Designing a minibinder against a Bacillota fructokinase

How can a small protein grip a surface where acidic side chains, which are costly to pull out of water, lie among aromatic and aliphatic ones? This site on a Bacillota fructokinase poses that problem across a mostly helical face and a neighboring strand. All structures here are computer models, and every binding effect is calculated from them rather than measured.

Target sequence: MNEKIYGSIEAGGTKFVCALGNEKFEVLERVSFPTTTPAETMPQVIAFFKEHQENLVGLGVGSFGPIDIHRESATYGYITSTPKLAWQNYDFVGELKKYFDLPIAWTTDVNAAAYG

Starting 92-residue binder: MNIKLLSKRFSELTGKYIFVFNVNGEPVTVTADKDGKVTLRDLEGKVVTKYKEFLLIYEFLKKNFAKLKFPKLSKEKLNKIFEKIYKKLLKQ

Predicted complex (target, then binder):
Amino acid sequence: MNEKIYGSIEAGGTKFVCALGNEKFEVLERVSFPTTTPAETMPQVIAFFKEHQENLVGLGVGSFGPIDIHRESATYGYITSTPKLAWQNYDFVGELKKYFDLPIAWTTDVNAAAYG
Amino acid sequence: MNIKLLSKRFSELTGKYIFVFNVNGEPVTVTADKDGKVTLRDLEGKVVTKYKEFLLIYEFLKKNFAKLKFPKLSKEKLNKIFEKIYKKLLKQ
């Protein structure tokens, strides 16, 4: 299958919603995982997208905040001062980059990353 | 030795059963297709070859089948997955 797949991650306070879309922005698959700790939640997220790694061309990520979206910042891609202590100062984009060599959009609008 | 099932699901898109475990602090993804082909991989996608991790996952799935209520996974199909994991362990 040569169809390009675009991924989205909506990291909410109670659940992470992960979805796959095609070039027509049709949702091919959607799953959710409980928001617990990075050590528990992130492996589930990464495993979901790894199943499609051959066709995955980009990830769009939105997260509960506060988040750092300033590209010049030393903490770009982080969840910063959140009351969810396990996620404070968490390098969300950096963790994804350990497993995916593709464009990762870090934004308040996860659907904007769906276009290539 | 600690093992925790983090998630289980069936992907309609790929036709695969996917389990994500934490095994002694290390994430392991187990996939099984409709033909019973089983792979165990770390988060980087590297094949997991450690005997103790395979054994823990095998015993967890065998012991907990009825409790886990796998979508679209019959006991017979799960037994085939158990056998494939066990055969993989014998090749360690």

Replacements are always in the binder. Each mutant is built on and compared with the reference, the best design so far.

1. What follows from Lys4→Arg/Arg9→Ala/Leu13→Val? Lys4 forms a salt bridge with target Glu40, Arg9 pairs with target Glu29 and rests on Phe48, and Leu13 lies against target Glu29 and His52. Prediction: the effect is strongly negative. No reliable binding pose emerges. Shortening two contacting side chains may remove too much surface, though no single replacement can be blamed.

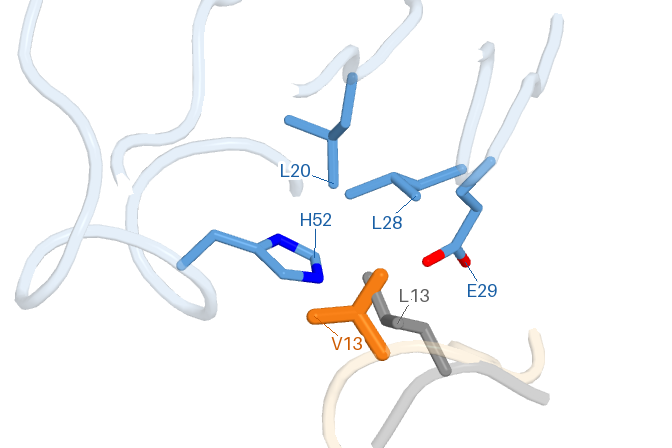
Leu13→Val near target Glu29 and His52, with the old side chain gray, the new one orange and target residues blue. Each close-up shows one of several predicted models, with close polar atoms joined by dashes; the description keeps to bonds found in a majority of the models.

2. How does Arg9→Met/Leu13→Arg/Thr29→Val fare? Arg9 and Leu13 make the contacts just described, and binder Thr29 grazes target Ala47 and Glu51. Prediction: the mutant is expected to enhance affinity and becomes the reference. Met9 packs on target Phe33 and Phe48, and Val29 on Ala47. Arg13 lies against target His52, hydrogen-bonds to it and makes a backbone hydrogen bond with Glu29. Binder Thr14 gains a hydrogen bond to target Glu51, and both it and Lys16 now pack there. Matching nonpolar side chains to nonpolar patches, and arginine to the polar edge, probably outweighs the lost Glu29 salt bridge.

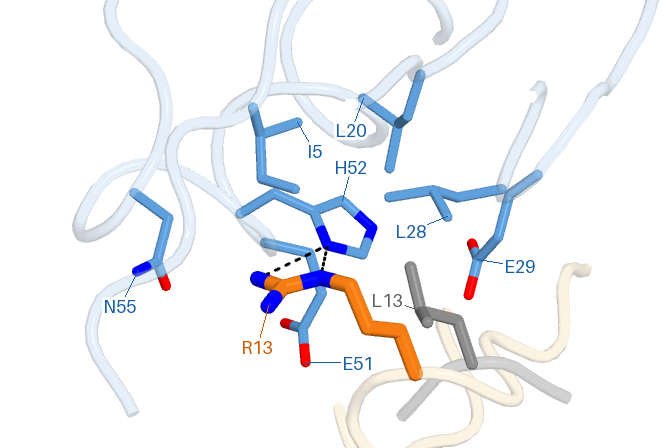
Leu13→Arg among target Glu29, Glu51, His52 and Asn55.

3. Does Lys16→Arg/Phe70→Met matter? Lys16 rests against target Glu51, while Phe70, in a loop, has no lasting target contact. Prediction: the calculation favors the pair, and both replacements join the reference. Arg16 keeps the packing and forms a salt bridge with Glu51, whereas Met70 stays out of steady contact. The fit of a broad guanidinium group to a carboxylate is a plausible reason, but an indirect contribution from Met70 cannot be excluded.

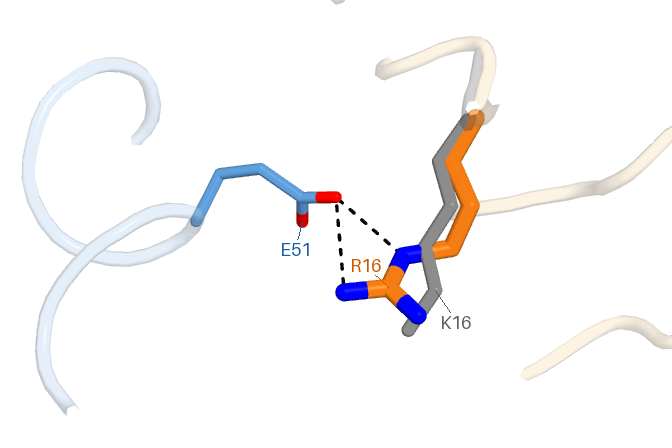
Lys16→Arg beside target Glu51.

4. What about Ser11→Ala/Thr31→Asp? Ser11 hydrogen-bonds to target Glu29, and Thr31 only brushes target Glu51. Prediction: the mutant is expected to reduce affinity sharply. Ala11 contacts Glu51 but has no hydroxyl for Glu29, and Asp31 puts a negative charge near Glu51. The missing bond and the repulsion could both contribute.

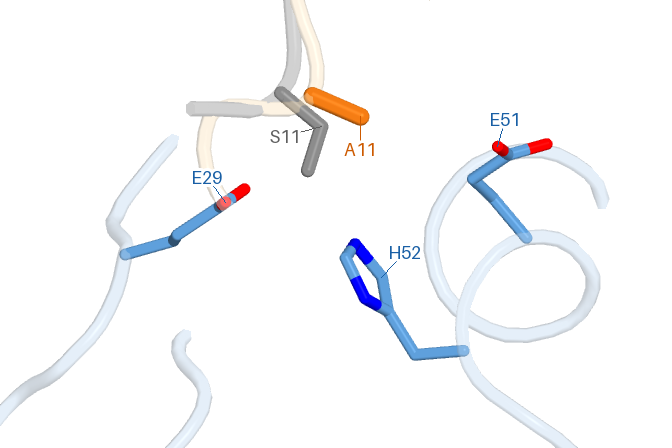
Ser11→Ala with target Glu29, Glu51 and His52.

5. How does the site respond to Thr14→Tyr/Val20→Met? Thr14 packs against and hydrogen-bonds to target Glu51, and Val20 sits on target Pro43 and Gln44. Prediction: the calculation strongly disfavors this mutant. It cannot be placed on the target with confidence. Both new side chains are larger, so crowding is possible, but unconfirmed.

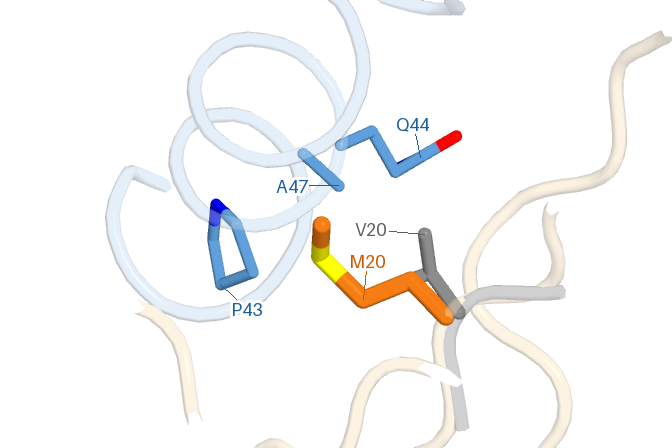
Val20→Met, laid onto the reference pose, near target Pro43, Gln44 and Ala47.

6. What does Lys4→Ser/Val20→Ile/Val29→Gly do? Lys4 pairs with target Glu40, Val20 covers target Pro43 and Gln44, and Val29 covers target Ala47. Prediction: the effect is negative and large. The model finds no dependable pose. Serine cannot form the salt bridge, and glycine removes packing and may loosen its strand, so the modest change to isoleucine need not be responsible.

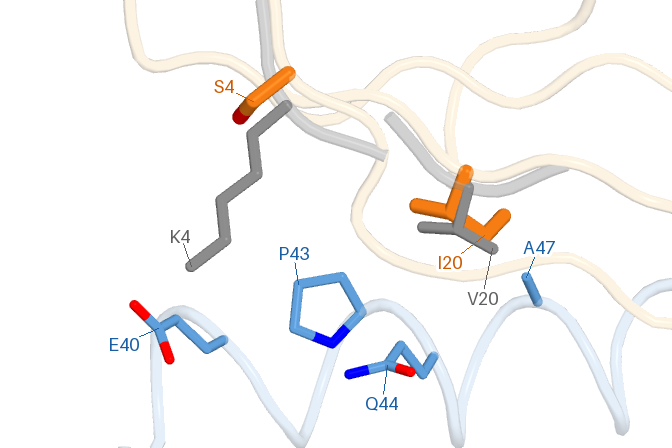
Val20→Ile and Lys4→Ser with target Glu40, Pro43, Gln44 and Ala47.

7. Where does Ser11→Ala/Arg13→Gln lead? Ser11 bonds to target Glu29. In the reference, Arg13 packs on target His52, hydrogen-bonds to His52 and Asn55, and makes a backbone bond with Glu29. Prediction: a steep reduction in affinity is expected. Gln13 keeps the backbone bond and touches target Leu28, Glu29 and His52, but the hydrogen bonds to His52 and Asn55 disappear. Ala11 again trades its Glu29 bond for contact with Glu51. Packing seems a poor substitute for these polar links.

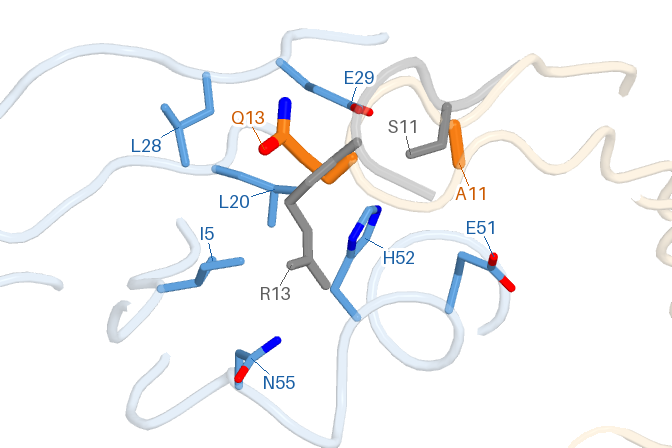
Arg13→Gln and Ser11→Ala around target Glu29, Glu51, His52 and Asn55.

8. What is the result of Ser7→Tyr/Arg16→Asn? Ser7 touches target Phe33 and Gln44, hydrogen-bonding to the latter, and Arg16 is salt-bridged to target Glu51. Prediction: the pair is heavily disfavored. Tyr7 reaches target Val31 but loses the Gln44 bond, and Asn16 offers Glu51 a neutral hydrogen bond in place of the charge pair. Binder Met9 also leaves target Phe33, and binder Val29 leaves Ala47, suggesting that the bulky ring may push the surfaces apart.

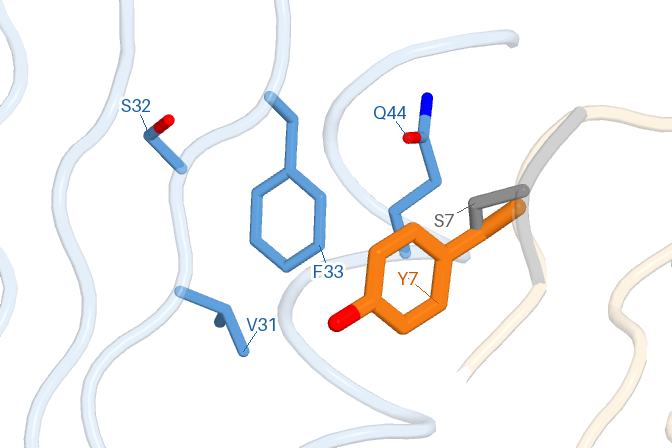
Ser7→Tyr beside target Val31, Phe33 and Gln44.

9. What happens with Leu6→Asn/Ile18→Trp? Leu6 lies across target Glu40 and Gln44, and Ile18 against target Glu51. Prediction: the effect is markedly negative. No trustworthy complex is obtained. Asparagine gives up nonpolar surface and tryptophan may be too large for the space, although neither idea can be checked without a pose.

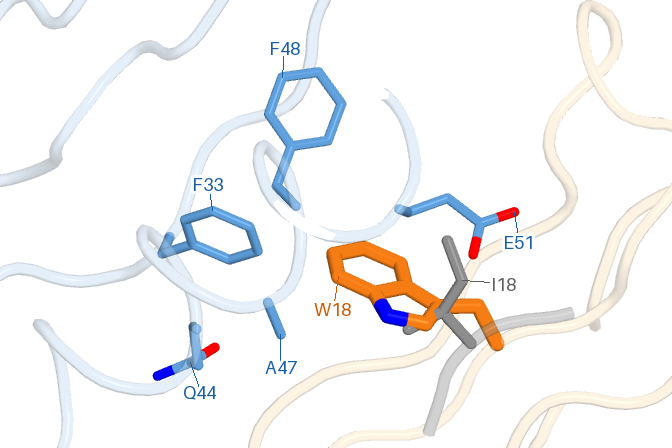
Ile18→Trp near target Phe33, Ala47, Phe48 and Glu51.

10. How does Arg13→Tyr/Leu43→Glu compare? Arg13 links to target Glu29, His52 and Asn55, while binder Leu43 nestles against target Pro43, Ile46 and Tyr99. Prediction: the mutant is expected to reduce affinity greatly. Tyr13 packs on target Leu28 and His52 without arginine's hydrogen bonds. Glu43 touches and bonds to Tyr99 but abandons Pro43 and Ile46, as might be expected of a charge at a nonpolar patch. A new bond from binder Ser11 to His52 apparently cannot compensate.

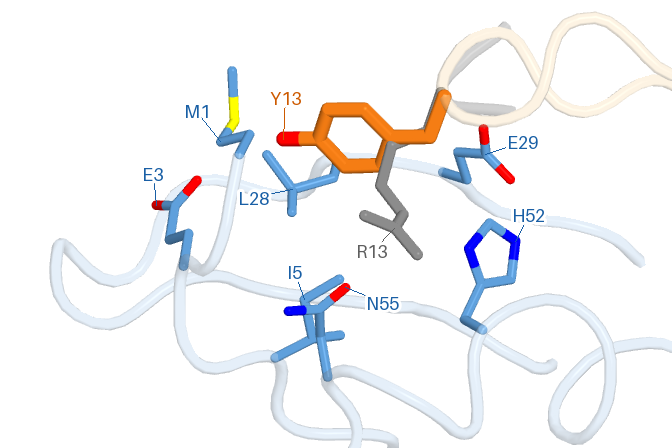
Arg13→Tyr with target Leu28, Glu29, His52 and Asn55.

11. What comes of Arg13→Gln/Arg16→His? Arg13 hydrogen-bonds to target His52 and Asn55, and Arg16 pairs with target Glu51. Prediction: the calculation disfavors the mutant by a wide margin. Gln13 again loses those bonds, and His16 touches and hydrogen-bonds to Glu51 without a salt bridge, while binder Ser11 gains a bond to His52. This acidic region probably prefers the reach and charge of arginine.

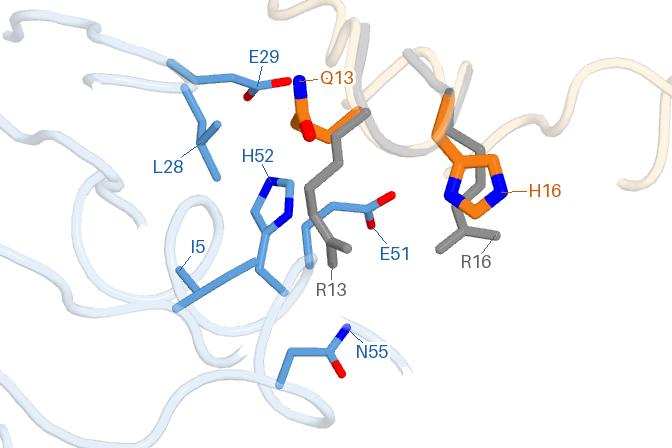
Arg13→Gln and Arg16→His near target Glu29, Glu51, His52 and Asn55.

12. What does Ser11→Phe/Ile18→Glu bring? Ser11 donates a hydrogen bond to target Glu29, and Ile18 rests on target Glu51. Prediction: the effect is strongly negative. The binder adopts a different pose, with Phe11 on target Thr80 and Glu18 touching target Pro66 and bonding to Thr80 and Ser81. A large ring and a carboxylate facing Glu51 may make the original arrangement untenable.

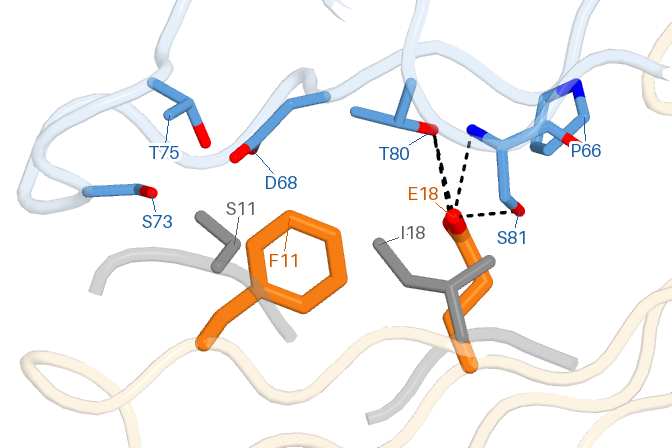
Ile18→Glu and Ser11→Phe, with the old binder laid onto the new pose, near target Pro66, Thr80 and Ser81.

13. And Ser7→Ala/Ile18→Ala? Ser7 contacts target Phe33 and bonds to Gln44, while Ile18 leans on target Glu51. Prediction: a large drop in affinity is expected. Ala7 still touches Phe33 and Gln44 but cannot make the hydrogen bond, and Ala18 has no steady target contact. A lost bond and an unfilled gap are the likely costs.

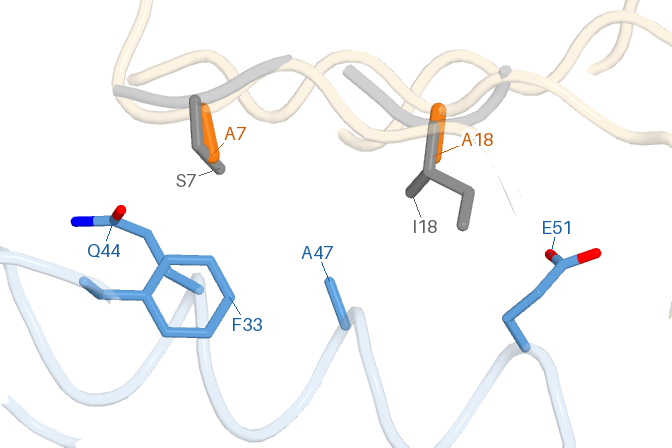
Ser7→Ala and Ile18→Ala with target Phe33, Gln44, Ala47 and Glu51.

14. What is the effect of Thr14→Asp/Arg16→Met/Leu43→Gln? Thr14 and Arg16 both engage target Glu51, and Leu43 covers target Pro43, Ile46 and Tyr99. Prediction: the combination is strongly disfavored. Its position on the target is uncertain. Adding an acid and removing a base near Glu51 probably hurts, as may a polar amide at the nonpolar patch.

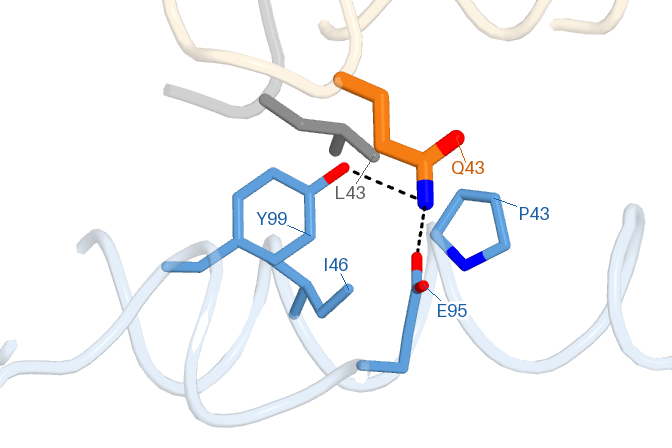
Leu43→Gln beside target Pro43, Ile46 and Tyr99.

15. How is Val29→Gln/Glu44→Phe received? Binder Val29 touches target Ala47, and binder Glu44 lies against target Tyr99. Prediction: the mutant is expected to reduce affinity, though less severely than the preceding one. Gln29 and Phe44 keep the same partners, so the contacts do not explain the decline.

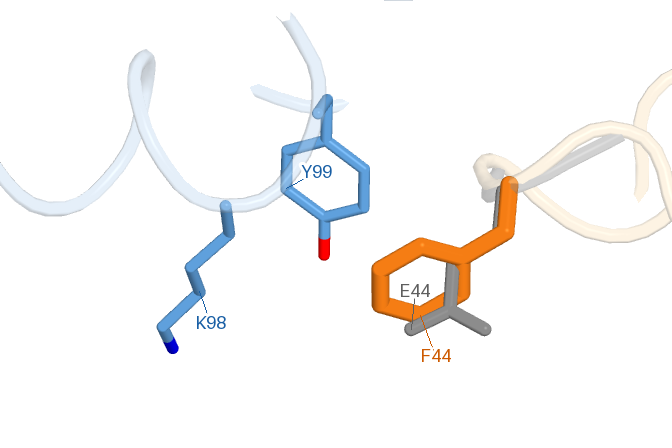
Glu44→Phe near target Lys98 and Tyr99.

16. What follows from Arg16→Tyr/Leu43→Trp? Arg16 holds its salt bridge to target Glu51, and Leu43 fits against target Pro43, Ile46 and Tyr99. Prediction: the effect is deeply negative. No convincing pose results. Tyrosine lacks the positive charge, and tryptophan, although nonpolar, may overfill the space that leucine occupies.

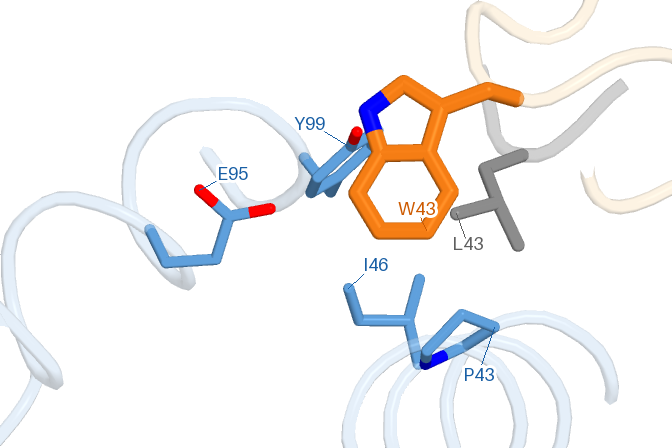
Leu43→Trp, laid onto the reference pose, near target Pro43, Ile46 and Tyr99.

The best design overall is mutant 3, carrying Arg9→Met/Leu13→Arg/Lys16→Arg/Thr29→Val/Phe70→Met. Its interface is modelled with confidence, and it is predicted to bind better than the starting binder.

Final sequence: MNIKLLSKMFSERTGRYIFVFNVNGEPVVVTADKDGKVTLRDLEGKVVTKYKEFLLIYEFLKKNFAKLKMPKLSKEKLNKIFEKIYKKLLKQ

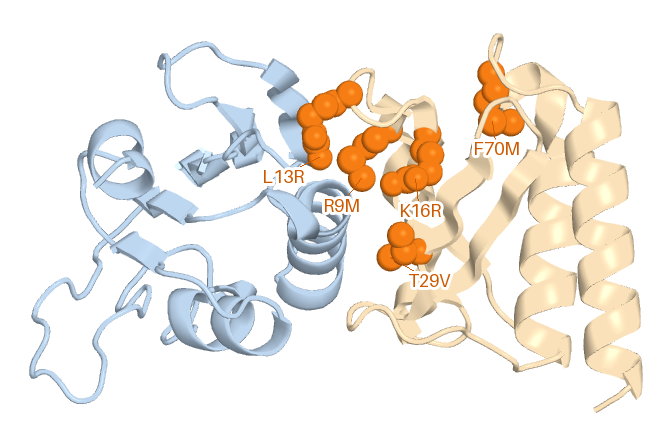
The final complex, with the target pale blue, the binder pale orange and side chains that differ from the start as orange spheres.

What, then, does this target want? Because replacements always come in groups, each positional preference is an inference. The predictions favor positive or hydrogen-bonding side chains at the polar sites: binder Lys4 for target Glu40, Ser7 for Gln44, Ser11 for Glu29, Arg13 for His52 and Asn55, and Thr14 and Arg16 for Glu51. They favor medium-sized nonpolar side chains for the packing: binder Met9 on target Phe33 and Phe48, Leu6 on Glu40 and Gln44, Ile18 on Glu51, Val20 on Pro43 and Gln44, Val29 on Ala47, and Leu43 on Pro43, Ile46 and Tyr99. They argue against acids near target Glu51, neutral substitutes for binder Arg13 and Arg16, polar groups in place of binder Leu43, trimming contact residues to alanine or glycine, and bulky aromatic rings added to the interface.